The surface this nanobody comes to cover lies on the double-stranded RNA-binding (DRBM) domain of mouse ribonuclease 3. It consists of a long loop rich in charged residues, the strand that follows it, and parts of the neighboring helices.

Target sequence: DPKSQLQQCCLTLRTEGKEPDIPLYKTLQTVGPSHARTYTVAVYFKGERIGCGKGPSIQQAEMGAAMDALEKYNF

Starting nanobody: QWQLVESGGGLVQAGGSLRLSCTASGFPFSIYYMGWYRQTAGNEREWVAFIFDNGITLYADSVKGRFTISRDNAKNTVYLQMNSLKPEDTAVYYCAARGSTEIERSWGQGTPVTVSS

Folding the sequences together gives this model.
Amino acid sequence: DPKSQLQQCCLTLRTEGKEPDIPLYKTLQTVGPSHARTYTVAVYFKGERIGCGKGPSIQQAEMGAAMDALEKYNF
Amino acid sequence: QWQLVESGGGLVQAGGSLRLSCTASGFPFSIYYMGWYRQTAGNEREWVAFIFDNGITLYADSVKGRFTISRDNAKNTVYLQMNSLKPEDTAVYYCAARGSTEIERSWGQGTPVTVSS
């Protein structure tokens, strides 16, 4: 899945022998009524926001953020 | 209330072995990334090894080939098998848990290891 793929990509960027940086997800916004919520999630690598996604659950928004980051992998 | 408790430290001669354990409680252990760190007096904590929730392991260069991290999710325990110990490995060893959703690192109280020459 996109989250696992992003983790693997970030591990290829690690400095061998040093603590790895891993992608971290943060919910930025939750809007809408409780039964129709839209979540906005960003993913960070080394403190830099590298992707953002939206979805009806935090999990789906995270998957979107990861997919967004994978499309921008070279940035 | 979640807790991490390290054990297994002690005094060992160079070339010897020790197995450290870290038992967790109060959180969903199986989905957390776990690591071992060590600290000598007057220095910052140094990363030693990391094990992901899917079992992938990574090691610092200074311990690669000598130390092995493993986990037993049924016992909420992470282990550090330390072989071919050197005096440079003398430190207080800490385990830590990290989630993938936000940067929060929780620490145990540490277990001291002394490697004599």
């Amino acid at each position: 899945d996109p989250k696992s793929q992003l983790q693997q990509c970030c591990l290829t960027l690690r400095t061998e022998g040093k603590e790895p940086d891993i992608p971290l997800y943060k919910t930025l916004q939750t809007v809408g009524p409780s039964h129709a919520r839209t979540y906005t999630v960003a993913v960070y690598f080394k403190g830099e926001r590298i992707g953002c996604g939206k979805g009806p659950s935090i999990q789906q928004a995270e998957m979107g953020a990861a997919m967004d980051a994978l499309e921008k992998y070279n940035f | 209330q979640w807790q991490l408790v390290e054990s297994g430290g002690g005094l060992v001669q160079a070339g010897g072995s020790l197995r450290l354990s870290c038992t967790a409680s109060g959180f969903p252990f199986s989905i957390y990334y776990m690591g071992w760190y060590r600290q000598t007096a007057g220095n910052e904590r140094e990363w030693v090894a990391f094990i992901f929730d899917n079992g992938i392991t990574l090691y610092a260069d200074s311990v690669k080939g000598r130390f092995t991290i493993s986990r037993d999710n049924a016992k909420n325990t992470v282990y550090l098998q330390m072989n071919s110990l050197k005096p440079e490995d003398t430190a207080v060893y800490y385990c830590a848990a990290r989630g993938s959703t936000e940067i929060e690192r929780s620490w145990g109280q540490g277990t001291p290891v002394t490697v004599s020459s």

Every structure and every effect on binding described here is a computational judgment of a modelled interface, and none is measured. Residues are numbered sequentially along each chain, without an antibody numbering scheme. Each step mutates the baseline, meaning the best design so far. The first baseline is the starting nanobody, which has no reliable predicted placement on the target.

### Step 1: Arg98Glu

Arg98Glu is predicted to make the nanobody a looser binder than the baseline. The mutation reverses a charge in CDR3, but neither version is placed reliably, so contacts cannot explain the result. Arg98 stays.

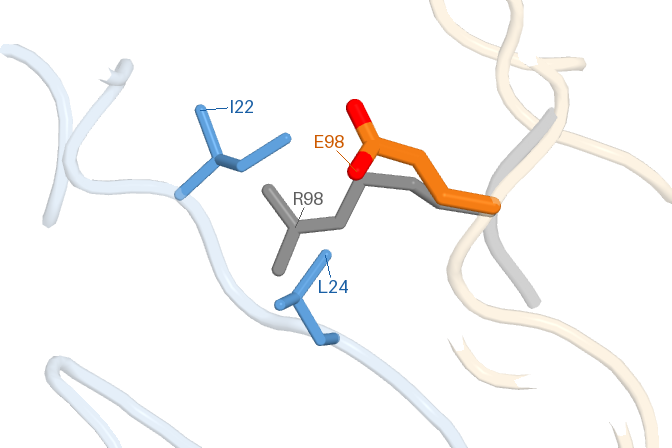
Arg98Glu with the old binder laid onto the new pose, showing the old side chain in gray, the new one in orange, and target Ile22 and Leu24 in blue. Throughout, dashed lines are the polar contacts of just the one model drawn; the text counts only contacts that most of the models share.

### Step 2: Leu58Asn

In the Leu58Asn variant, the binder's predicted hold on the target is stronger. The complex now has a defined arrangement, in which Asn58 of CDR2 hydrogen-bonds to target Arg14 and rests against target Arg14 and Pro20. Asparagine is close to leucine in size, but its amide can donate and accept hydrogen bonds, which plausibly suits this polar loop. The variant becomes the baseline.

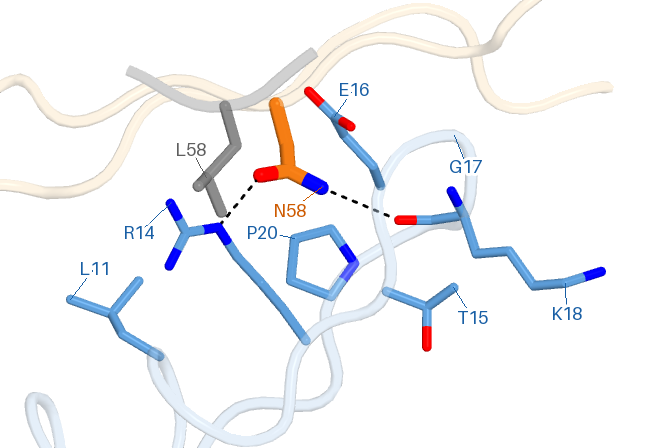
Leu58Asn beside target Leu11, Arg14 through Lys18, and Pro20.

### Step 3: Tyr33Asn

No effect on affinity is expected from Tyr33Asn. This CDR1 position trades packing against target Ile22 for a hydrogen bond to target Gln7, while binder Asn58 gains one to the backbone of target Thr15. The gains and the loss may roughly cancel, and the baseline keeps Tyr33.

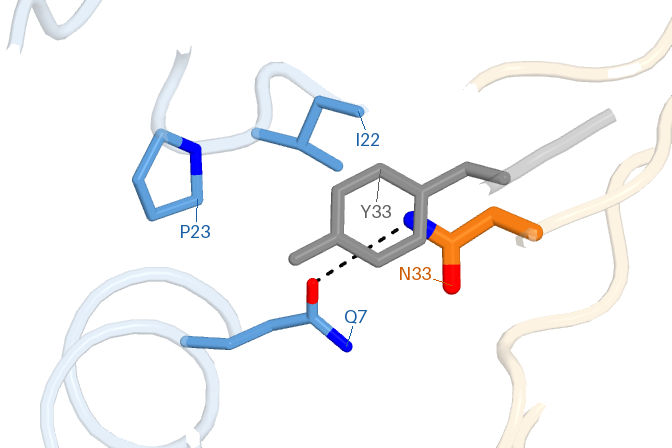
Tyr33Asn with target Gln7, Ile22 and Pro23.

### Step 4: Tyr33Asn, Ile56Thr and Asn58Leu

Together, Tyr33Asn, Ile56Thr and Asn58Leu are expected to loosen binding. Binder Asn33 hydrogen-bonds to target Gln7 and still touches target Ile22. In CDR2, however, Thr56 lacks isoleucine's contact with target Leu11, and Phe52 loses target Pro20. Binder Leu58 preserves the packing against target Arg14 and Pro20, but its side chain cannot hydrogen-bond. The CDR2 losses are a plausible cause, though no single mutation can be blamed. None is kept.

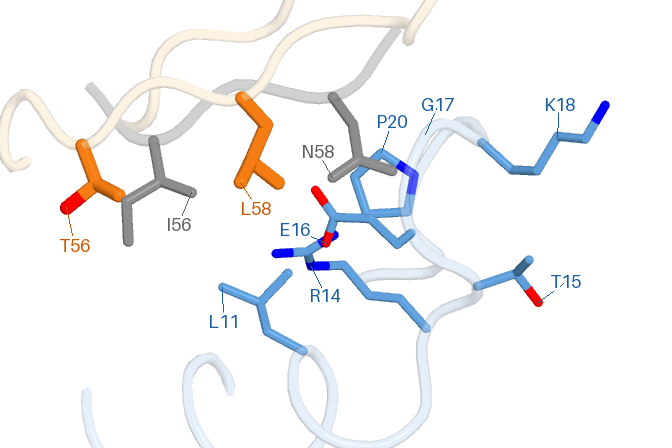
Asn58Leu and Ile56Thr near target Leu11, Arg14 through Lys18, and Pro20.

### Step 5: Ile56Arg

With Ile56Arg, the binder's modelled hold is weaker. Binder Ile56 makes a hydrophobic contact with target Leu11, whereas the arginine variant has no dependable placement. A long, charged side chain is probably a poor partner for leucine, especially with the positive target Arg14 nearby. Ile56 stays.

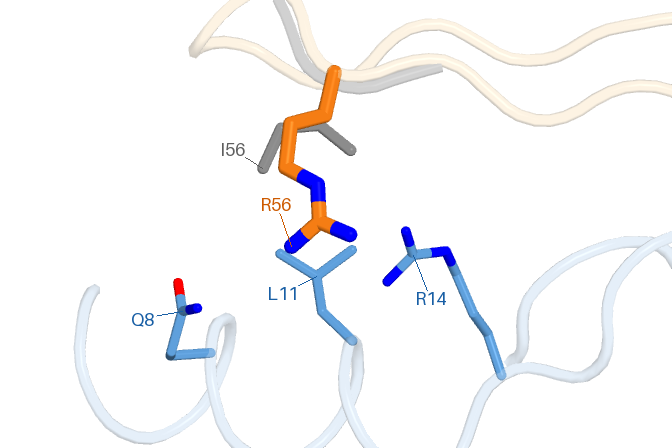
Ile56Arg laid onto the earlier design's pose, with target Gln8, Leu11 and Arg14.

### Step 6: Ile56Tyr

The predicted effect of Ile56Tyr on affinity is detrimental. Tyrosine could in principle pack against target Leu11 as isoleucine does, yet the binder's position becomes uncertain. Taken with threonine and arginine, this suggests that the site prefers a moderately sized, fully nonpolar side chain. The baseline is unchanged.

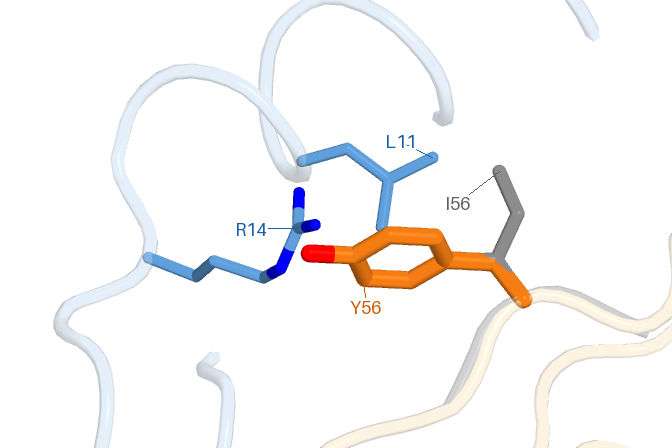
Ile56Tyr laid onto the earlier design's pose, with target Leu11 and Arg14.

### Step 7: Arg98Val

Arg98Val is predicted to give a looser binder. In the baseline, Arg98 forms a salt bridge with target Glu19 and lies against target Ile22, showing how arginine can use both its charged tip and its hydrocarbon stem. Valine has neither the charge nor the reach, which may be why no clear binding arrangement emerges. The mutation is dropped.

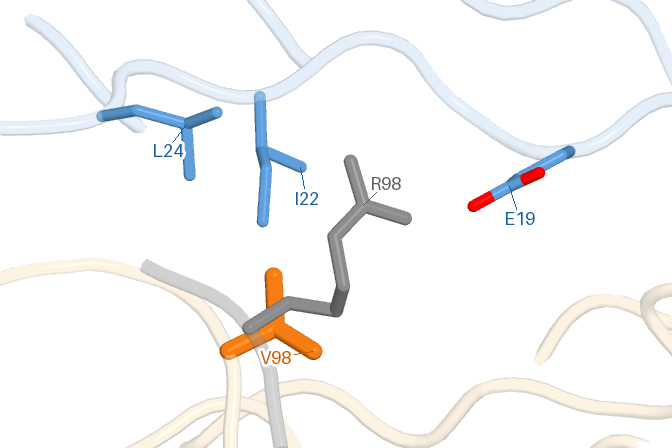
Arg98Val with target Glu19, Ile22 and Leu24.

### Step 8: Arg98Phe

In the Arg98Phe variant, the computed hold is far weaker, and the binder cannot be placed with confidence. A rigid aromatic ring offers hydrophobic surface for target Ile22 but cannot replace the salt bridge to target Glu19. Since glutamate, valine and phenylalanine all fall short, a long, flexible, positive side chain appears to suit this position. Arg98 remains.

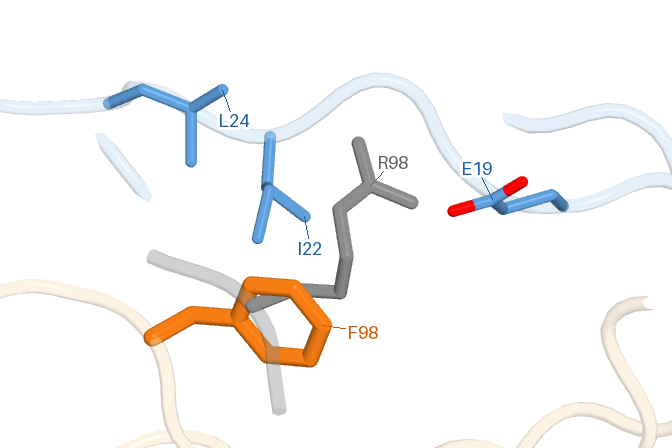
Arg98Phe with target Glu19, Ile22 and Leu24.

### Step 9: Tyr33Phe, Asn58Phe and Ser100Thr

The combination of Tyr33Phe, Asn58Phe and Ser100Thr is expected to harm affinity. In the baseline, Tyr33 touches target Ile22, Asn58 hydrogen-bonds to target Arg14, and Ser100 of CDR3 hydrogen-bonds to the backbone of target Tyr25. The variant yields no trustworthy complex for comparison. Losing the Asn58 amide may contribute, but the effects cannot be separated, and all three mutations are discarded.

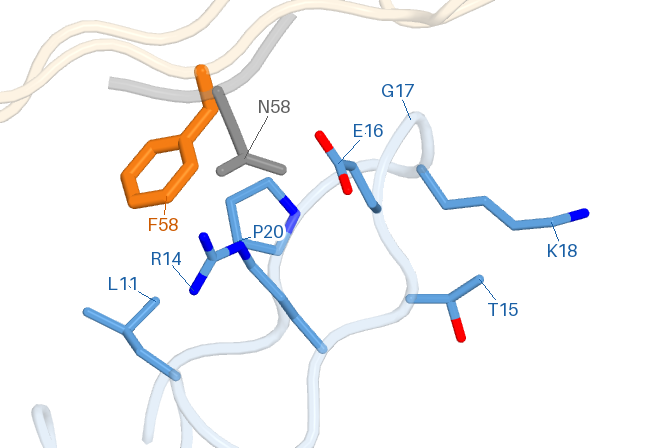
Asn58Phe beside target Leu11, Arg14 through Lys18, and Pro20.

### Step 10: Glu102Gln

Glu102Gln is predicted to make the nanobody a looser binder. Glu102 in CDR3 hydrogen-bonds to the backbone of target Thr27, and with glutamine the placement becomes unreliable. The two side chains have almost the same shape, so the difference may lie in the carboxylate, a stronger acceptor for a backbone NH. Glu102 is retained.

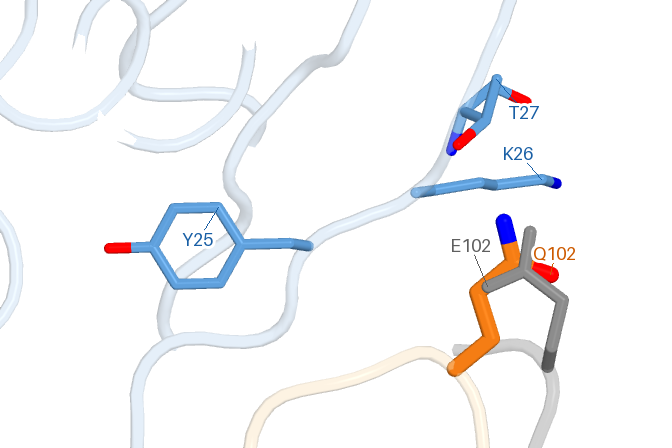
Glu102Gln with target Tyr25, Lys26 and Thr27.

### Step 11: Tyr59His

With Tyr59His, the predicted hold on the target weakens. Tyr59 in CDR2 shares a backbone-to-backbone hydrogen bond with target Gly17, whereas His59 only grazes target Arg14. Elsewhere, binder Trp47 shifts from target Gly17 to Arg14, binder Asp61 gains a salt bridge to that arginine, and binder Asn58 reaches target Leu11. Meanwhile, binder Phe50 and Phe52 both lose target Pro20.

A side-chain change can thus disturb a backbone contact, apparently by reseating the binder, and the new contacts do not seem to repay the loss. Tyr59 stays.

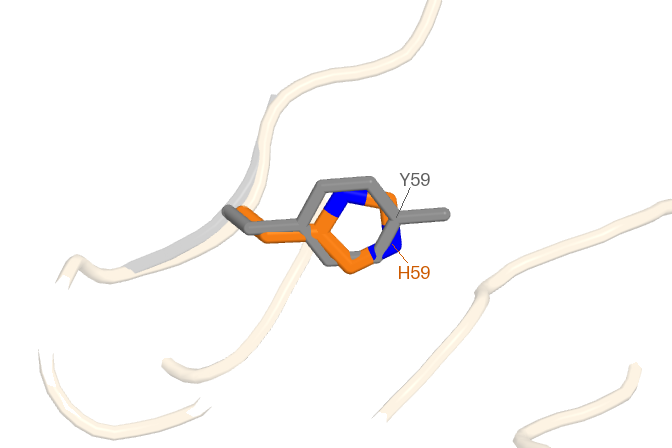
Tyr59His with the old binder laid onto the new pose and no target residue close enough to be drawn.

### Step 12: Asn58Trp

The computed effect of Asn58Trp on affinity is unfavorable. Binder Asn58 fits against target Arg14 and Pro20 and hydrogen-bonds to the arginine, while the tryptophan variant finds no convincing position. The large indole probably crowds the loop and cannot reproduce the amide's bonding. Asn58 is kept.

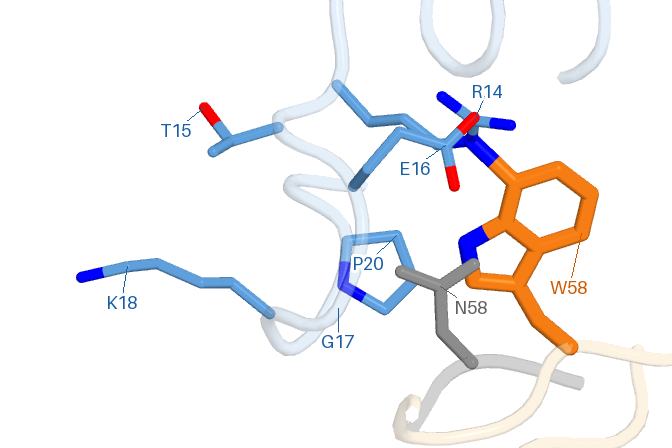
Asn58Trp beside target Arg14 through Lys18 and Pro20.

### Step 13: Thr101Trp

Thr101Trp is expected to produce a looser binder. Thr101 in CDR3 pairs its backbone with that of target Tyr25 and leans on target Lys26. With tryptophan, the arrangement is no longer well defined. Threonine favors an extended backbone, so a bulky replacement may upset this strand-like pairing. The baseline stands.

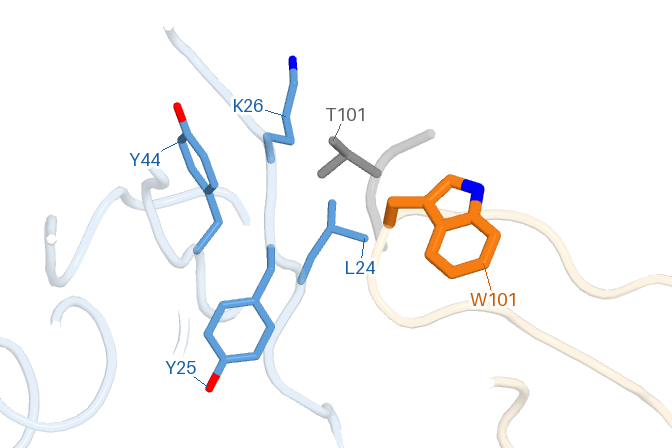
Thr101Trp with target Leu24, Tyr25, Lys26 and Tyr44.

### Step 14: Glu104Tyr

In the Glu104Tyr variant, the expected hold is weaker. Glu104 in CDR3 has no persistent contact with the target, and the variant's placement is uncertain, so the contacts do not explain this result. The mutation is set aside.

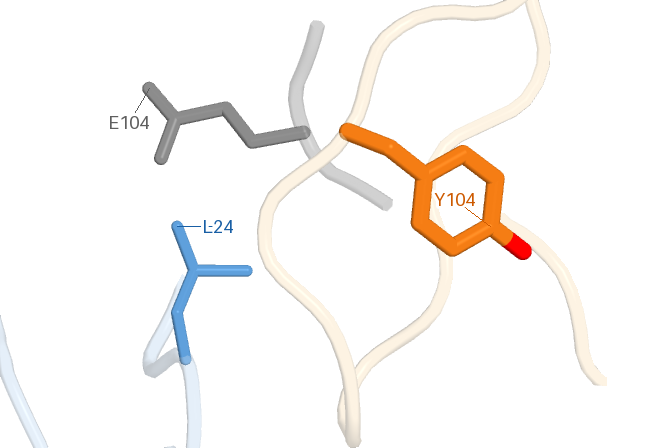
Glu104Tyr near target Leu24.

### Step 15: Tyr33His

The predicted effect of Tyr33His on affinity is beneficial. The smaller ring keeps the contact with target Ile22. Binder Phe52 gains packing against target Arg14, and binder Asn58 gains a hydrogen bond to the backbone of target Thr15, although binder Phe50 and Phe52 both lose target Ile22.

Tyr33Asn alone brings the same backbone bond but gives up its own packing. Histidine may therefore be small enough to let CDR2 adjust, yet large enough to stay against target Ile22. This variant becomes the baseline.

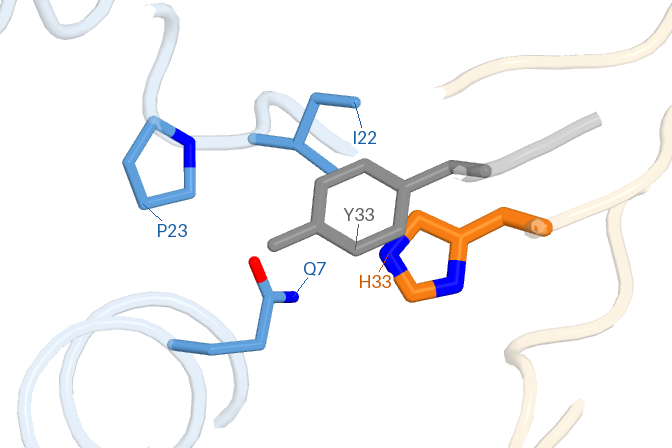
Tyr33His with target Gln7, Ile22 and Pro23.

### Step 16: Phe52Tyr, Thr57Val and Gly99Ala

Together, Phe52Tyr, Thr57Val and Gly99Ala are predicted to make the nanobody a far tighter binder. The mutated positions keep their partners. In CDR2, Tyr52 lies against target Leu11, Arg14 and Pro20, and Val57 only brushes target Arg14. In CDR3, Ala99 skims target Ile22 and Leu24. Elsewhere, binder Ser100 gains a hydrogen bond to the backbone of target Pro23, while binder Asn58 loses its hydrogen bond and packing with target Arg14.

These changes hardly explain so large a gain. Alanine may stiffen CDR3, and valine may stabilize the CDR2 strand, but no mutation is tested alone. All three are carried forward.

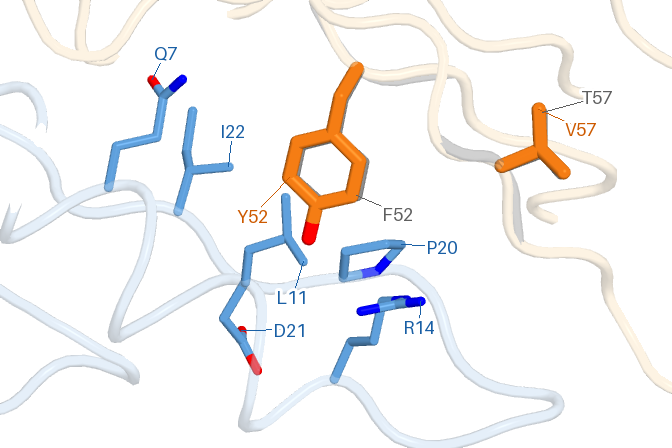
Phe52Tyr and Thr57Val with target Gln7, Leu11, Arg14, Pro20, Asp21 and Ile22.

### The resulting design

The best design overall carries Tyr33His, Phe52Tyr, Thr57Val, Leu58Asn and Gly99Ala. Its interface is modelled with confidence, and it is predicted to bind far better than the starting nanobody.

Final sequence: QWQLVESGGGLVQAGGSLRLSCTASGFPFSIYHMGWYRQTAGNEREWVAFIYDNGIVNYADSVKGRFTISRDNAKNTVYLQMNSLKPEDTAVYYCAARASTEIERSWGQGTPVTVSS

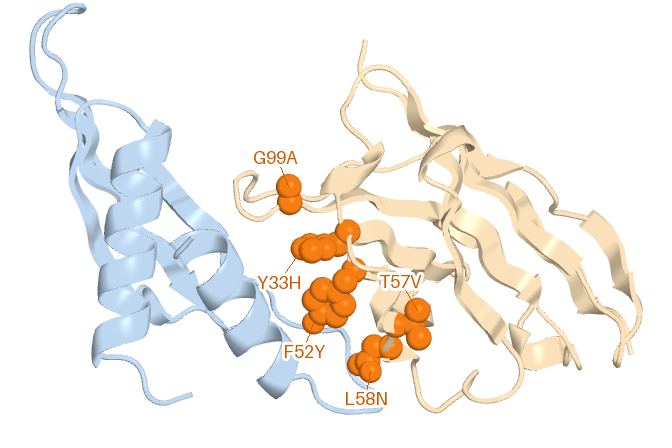
The whole final complex, with the target in pale blue, the binder in pale orange, and the side chains that differ from the start as orange spheres.

### What this target wants

The predictions favor aromatic and aliphatic packing around the target's long loop. Binder Trp47, Phe50 and Tyr52 gather around target Pro20, binder Tyr52 and Ile56 cover target Leu11, and binder His33 and Arg98 meet target Ile22.

They also favor compact polar side chains and backbone pairing. In the final complex, binder Asn58 hydrogen-bonds to the backbone of target Thr15 and Lys18, and binder His33 and Asp53 bond to target Gln7. Binder Tyr59 and Ser100 pair backbones with target Gly17 and Tyr25, respectively.

The loop's acidic residues take complementary partners: target Glu16 pairs with binder Lys64, and target Glu19 with binder Arg105 and Tyr37. Arginine is the preferred residue among those tried at binder position 98, although its salt bridge is absent from the final complex.

On the binder, the predictions favor keeping Tyr52, Val57 and Ala99 as a set. They argue against hydrophobic or bulky residues at 58, polar or large ones at 56, histidine at 59, glutamine at 102, and large aromatics at 98, 101 and 104.